# Side-chain replacements in a minibinder against a DUF3558 domain-containing protein

The target is a DUF3558 domain-containing protein from Actinomycetes.

Target sequence: MRTSTRATVTATGTLLLGTLTACSGGSGTEPDNQPAPSSRTSQASSGLSIAKPKNASAVPLCSLLPSEVATSLGYQAQGQKRENMLNSDAPPVCEWESPENSATGVTMRVLDRRIADYYANPSTWSDFQKLTIAGHPAVRANQADPMKSGSCDIYLATRSDQMIASQVSVSTAEVGKKDPCVAARKVLEAVVPTLPPAK

Starting binder sequence: GKVFEIYKYLFRFFYRIFKKYIKNSPNSDKFLRLFRELPQALQDKALDKQLTEEQAERLFRRFFMKFLKFLKKDSK

This is the structural model for those sequences.
């Protein structure tokens, strides 16, 4: 019979803070005295007053970014359609890579989604900023700081229930030195004016 | 939801751990594209009200399987 003596020290720390009813923080102000009816609340959930609605799905996915714009940003002229690498249910994306480095590039996709859904929960995003791009509501929304990750997603409402998104990636060497959001915005600024009007 | 917040936290945690491998890998740039798609995929499913524990687990499993493949190729 072998007897092993092992001292197991179990430190049980119970951190019981007093239950003080001092919840004086964090009450949001409802600052806007909107006399607005419930229809504005419904419209706010859709997030849109768009002066010139567009239809991005009327354009072939890889034609969204004109080849001259792609090359001016340092990408290949012709986009390549690919499936989403992780989400098999997602529609395909179009990808323009740098000829010199496949980590440097942009993907574009069309989404059946409302920008109001992004605006509703800003705290779910580590990186969140409302934007206006080419006269359209847009949002920068990322789960990591783009300067640290080397990736930036920007979403733009083309019409009430349709969005386009650009995701720009930079190479490992460029992380912290280039802001991927600059090109992500430039891509959307170039694309939106070329889109056909929504009816 | 709580499922999305748990998996968002797990992604940030794993990103910090794997960052060292990415910087030291000769194929790190190819892997970065995969790494950058995971938070997007999670958020897309959450916004479409399709993110369950099962769906999040499938996304993470697919990510890890592809990540292991990159590590194998990179170790050559």

All structures and binding outcomes here are computed predictions, not measurements.

## Helix 3 and the acidic strand residues of the target

In the mutant taking binder Leu59 to Glu, predicted binding is weaker than in the starting design, which remains the baseline. Leu59, in helix 3, rests against target loop residues Leu86 and Asn87, whereas Glu finds no stable partner. The binder shifts, and its Arg62 loses hold of target Leu86. A carboxylate probably suits this nonpolar contact poorly.

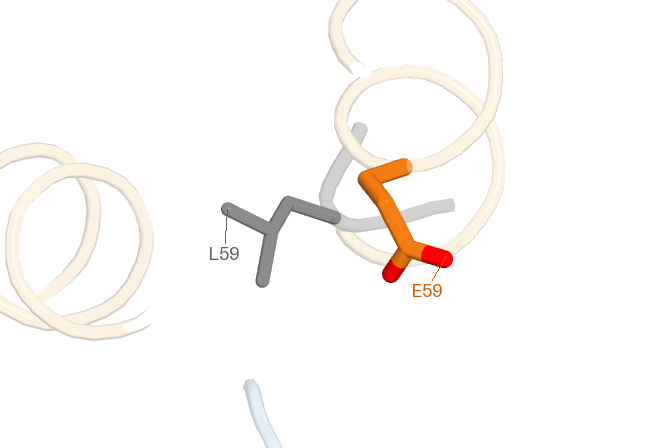
Leu59 to Glu, with the earlier binder overlaid on the new pose: the old side chain is gray, the new one orange, and target residues, blue in close-ups, are here too distant to draw. These views use one predicted model apiece and draw its polar contacts as dashes; the text counts only contacts that most of the models share.

The mutant combining binder Arg12 to Met and Arg33 to Lys is set against the baseline, and its predicted binding is far superior. Position 12, in helix 1, has no lasting target contact with either side chain. In helix 2, Arg33 pairs with target Glu95 but lies near the like-charged target Arg82. Lys33 avoids that neighbor and forms salt bridges with target Glu95 and Glu97. Better charge matching may contribute, but neither replacement is tested alone. Both pass into the new baseline.

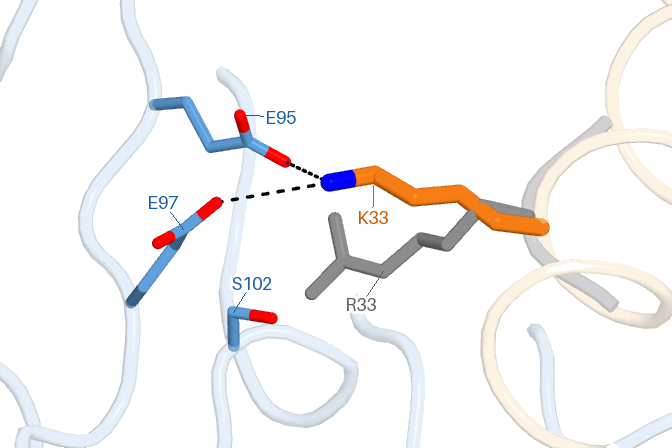
Arg33 to Lys, with the earlier binder overlaid on the new pose and target Glu95, Glu97 and Ser102 drawn.

With Phe4 to Met and Arg62 to Lys in place, the binder is predicted to bind worse than the baseline. In helix 1, Phe4 lies against target Gln143, which Met only grazes. In helix 3, Lys62 keeps both the packing and the backbone hydrogen bond that Arg makes with target Leu86. The contacts point toward position 4, although the two effects cannot be separated. Neither replacement is kept.

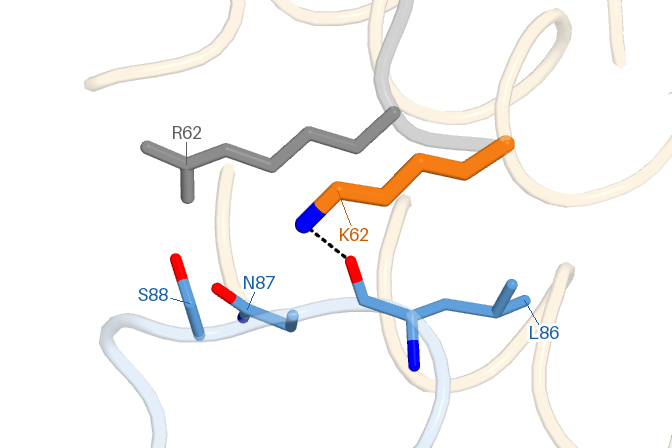
Arg62 to Lys beside target Leu86, Asn87 and Ser88.

Introducing Phe64 to Leu in binder helix 3 gives a decline in predicted binding. Phe64 only brushes target Thr12, and Leu makes no persistent contact. So marginal a loss does not readily explain the result. Phe64 stays.

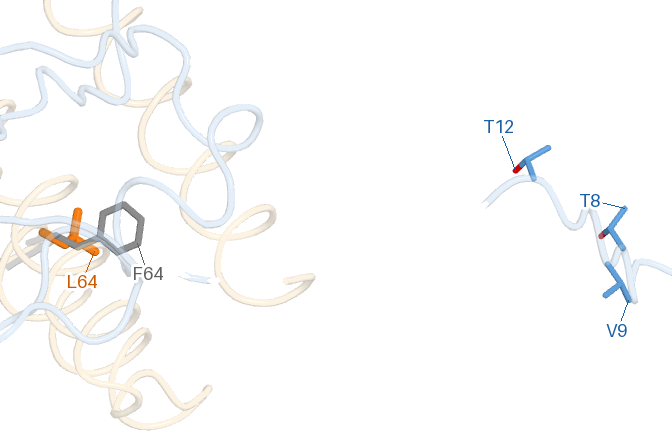
Phe64 to Leu with target Thr8, Val9 and Thr12.

## Helix 2 and its flanks

Once Asp48 to Asn is in the binder, affinity is expected to be far lower than the baseline's. Asp48, late in helix 2, forms a salt bridge with target Arg113. Asn is similar in size but neutral, and it holds no target residue, suggesting that the charge itself matters. Asp48 is retained.

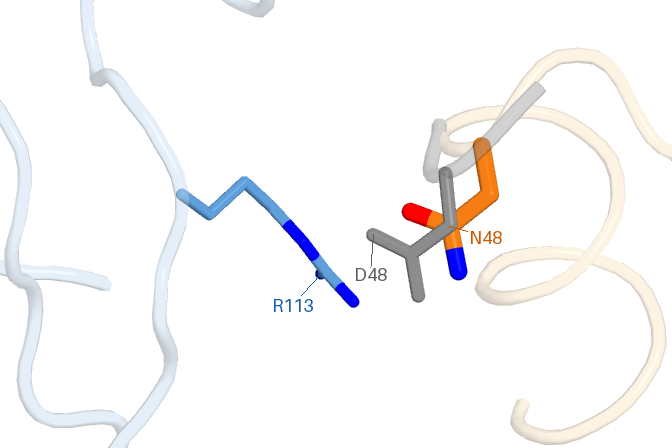
Asp48 to Asn with target Arg113.

The binder bearing Phe13 to Trp is predicted to perform much like the baseline. Neither aromatic side chain at this helix 1 position engages the target consistently, which may be why the larger ring is tolerated. The replacement is not carried forward.

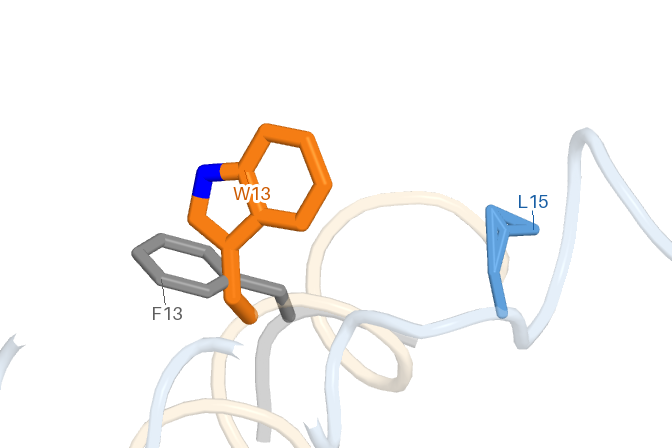
Phe13 to Trp with target Leu15.

In the mutant taking binder Lys66 to Pro, computed binding is far weaker than in the baseline. Lys66 lies against target Met85 and Leu86. The mutant cannot be placed reliably on the target, so its contacts are unknown. Proline lacks the amide hydrogen needed for helical hydrogen bonding and may distort helix 3. Lys66 stays.

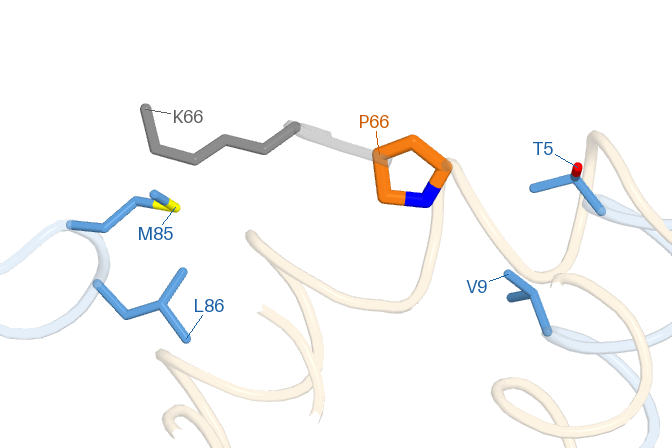
Lys66 to Pro, with the mutant overlaid on the earlier pose and target Thr5, Val9, Met85 and Leu86 drawn.

When the binder with Glu37 to Lys is set against the baseline, its predicted binding is about the same. Glu37, in helix 2, forms a salt bridge with target Arg82 and touches target Met85 and Leu86. Lys keeps only the Leu86 contact but adds a hydrogen bond to target Gln167. The gain may offset the losses, and the baseline keeps Glu.

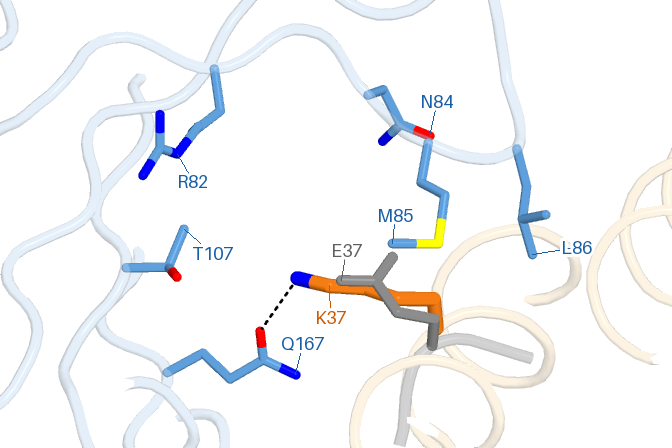
Glu37 to Lys among target Arg82, Asn84, Met85, Leu86, Thr107 and Gln167.

With Phe4 to Val in place, the binder is expected to bind worse than the baseline. Val loses the contact that Phe makes with target Gln143, and in the shifted pose binder Lys66 leaves target Met85. As with the earlier Met, a smaller side chain may be unable to supply the ring's broad surface. Phe4 is retained.

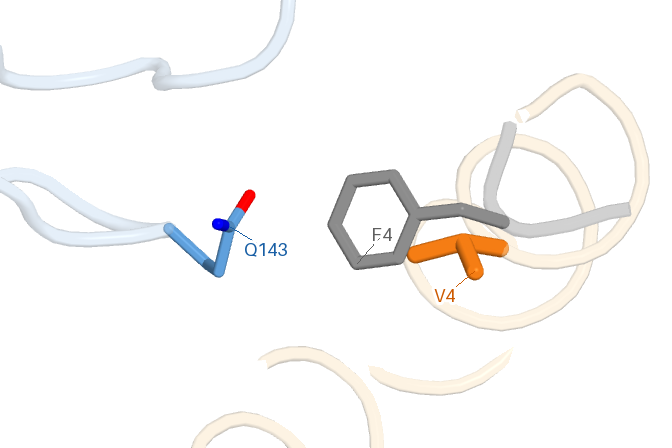
Phe4 to Val with target Gln143.

Introducing Lys49 to Gln, in the binder loop after helix 2, gives a large decline in predicted binding. Neither side chain has a stable target partner, so direct contacts do not explain this. The pose moves, and binder Lys8 and Gln43 lose their hydrogen bonds to target Gln143, which suggests an indirect effect. The baseline is unchanged.

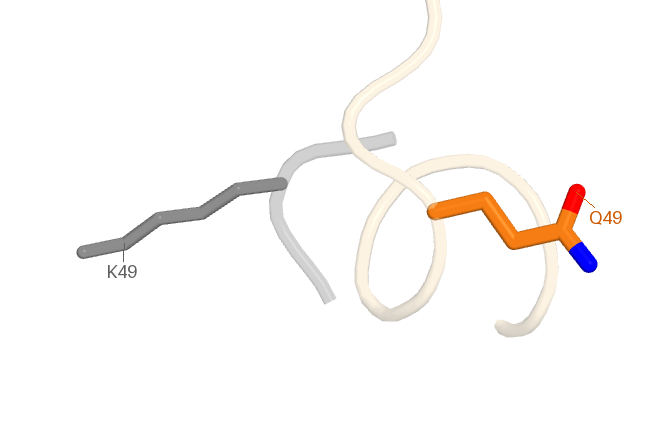
Lys49 to Gln, with the earlier binder overlaid on the new pose and no target residue near enough to draw.

## The middle of helix 2 and the target loops

Once Gln40 to Arg is in the binder, predicted affinity is higher than the baseline's. Gln40 lies against target Arg109 and hydrogen-bonds to target Asp153. Arg forms a salt bridge with Asp153, hydrogen-bonds to Ser151 and rests on Gln167, all in target strands. These gains appear to outweigh the nearby positive charge of Arg109 and the loss of links from binder Asp29 and Glu37 to target Asn101 and Arg82, respectively. This mutant becomes the baseline.

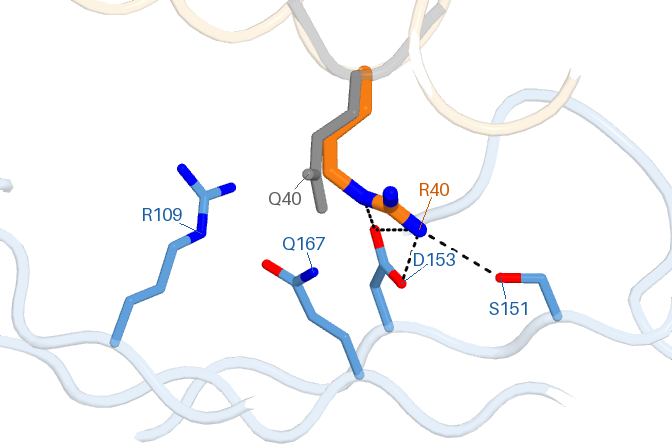
Gln40 to Arg with target Arg109, Ser151, Asp153 and Gln167.

The binder bearing Ala41 to Asp is predicted to underperform this baseline. Ala41, in helix 2, has no regular target contact, while Asp hydrogen-bonds to target Asn84 and touches target Asn87. The added contacts do not account for the decline; the cost of desolvating Asp, or its lower helix propensity, might. Ala41 stays.

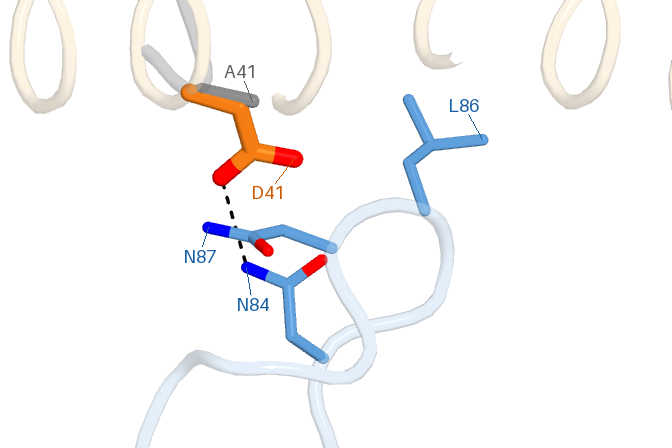
Ala41 to Asp, with the earlier binder overlaid on the new pose and target Asn84, Leu86 and Asn87 drawn.

In the mutant combining binder Arg36 to His and Leu59 to Glu, modelled binding is far weaker than in the baseline. Arg36, in helix 2, hydrogen-bonds to the backbone of target Ser149, Gly150 and Val170, and the shorter His keeps only the bond to Ser149. Glu59 again gives up target Leu86 and Asn87. Both losses may contribute, and neither replacement is kept.

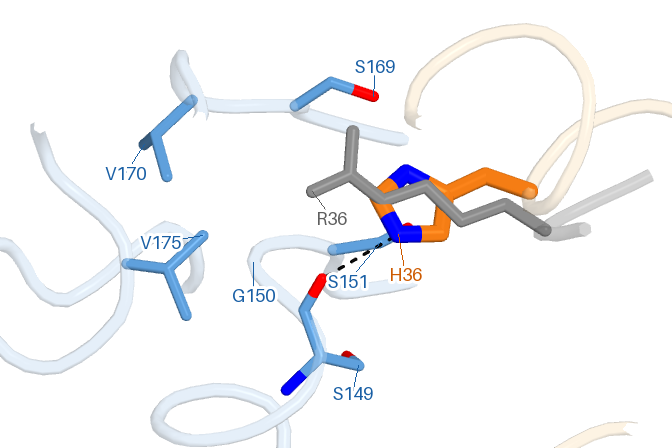
Arg36 to His with target Ser149, Gly150, Ser151, Ser169, Val170 and Val175.

The binder with Asp44 to Val is compared with the baseline, and its computed binding is far inferior. Asp44, in helix 2, forms salt bridges with target Arg109 and Arg113. Val merely skims these arginines and target Pro91. New helix 1 contacts in the altered pose apparently cannot make up for the lost charge pairing. Asp44 is retained.

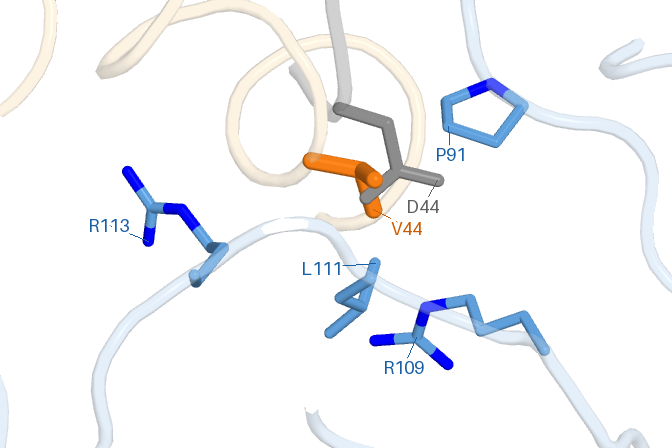
Asp44 to Val with target Pro91, Arg109, Leu111 and Arg113.

With Asn27 to Lys and Arg36 to His in place, the binder is predicted to bind worse than the baseline. Position 27, in a binder loop, makes no sustained target contact before or after. His36 again loses the backbone hydrogen bonds to target Gly150 and Val170. That is a plausible cause, although His36 is never tested alone. Neither replacement is adopted.

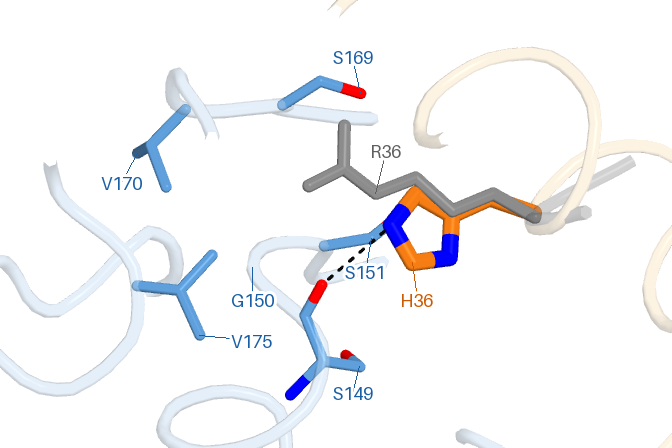
Arg36 to His in this mutant, with target Ser149, Gly150, Ser151, Ser169, Val170 and Val175.

Introducing binder Asn27 to Lys together with Leu59 to Glu gives a large decline in predicted binding. Lys27 again has no partner, Glu59 loses target Leu86 and Asn87, and binder Ser28 parts from target Thr172. Glu59 is unfavorable alone in the starting design and probably contributes here, but a share for Lys27 cannot be excluded. The baseline stands.

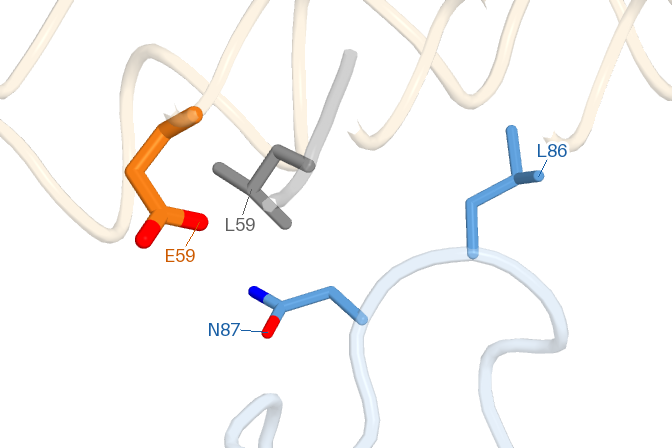
Leu59 to Glu with target Leu86 and Asn87.

## The whole interface

The best design overall carries Arg12 to Met, Arg33 to Lys and Gln40 to Arg. It is predicted to bind far better than the starting design, and its interface is modelled with confidence.

Final binder sequence: GKVFEIYKYLFMFFYRIFKKYIKNSPNSDKFLKLFRELPRALQDKALDKQLTEEQAERLFRRFFMKFLKFLKKDSK

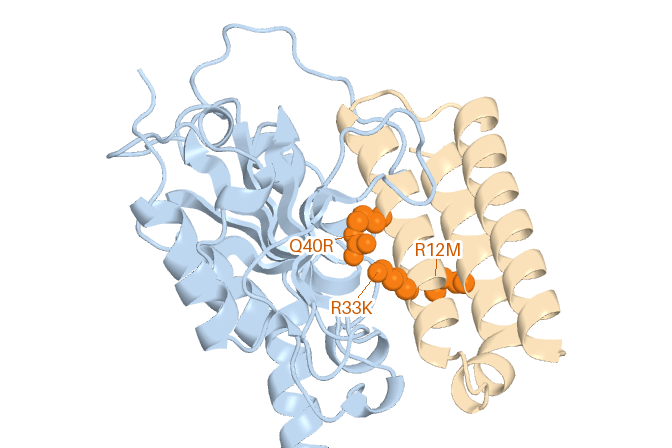
The final complex, with the target pale blue, the binder pale orange and side chains that differ from the start as orange spheres.

The predictions favor a binder whose helix 2 complements the target's charges. Acidic side chains at 44 and 48 meet target Arg113, with Asp44 also reaching target Arg109, and Arg40 pairs with target Asp153. Lys33 pairs with target Glu95, although its benefit is seen only alongside Met12. Position 36 appears to need a long hydrogen-bond donor such as Arg to reach the target backbone at Gly150 and Val170.

Around these polar contacts, the predictions favor nonpolar Leu59 against target Leu86 and aromatic Phe4 against target Gln143. Binder Leu38 and Phe63 also cover target Leu86, and binder Leu47 rests on target Tyr118 and Trp125, but these positions are untested.

The binder changes predicted to be worth avoiding are loss of charge at 44 or 48, a carboxylate at 41 or 59, a smaller side chain at 4, and proline at 66. Trp13 and Lys37 are tolerated without gain. Sparse contact does not make a position free to vary, since the predictions also favor keeping binder Lys49 and Phe64.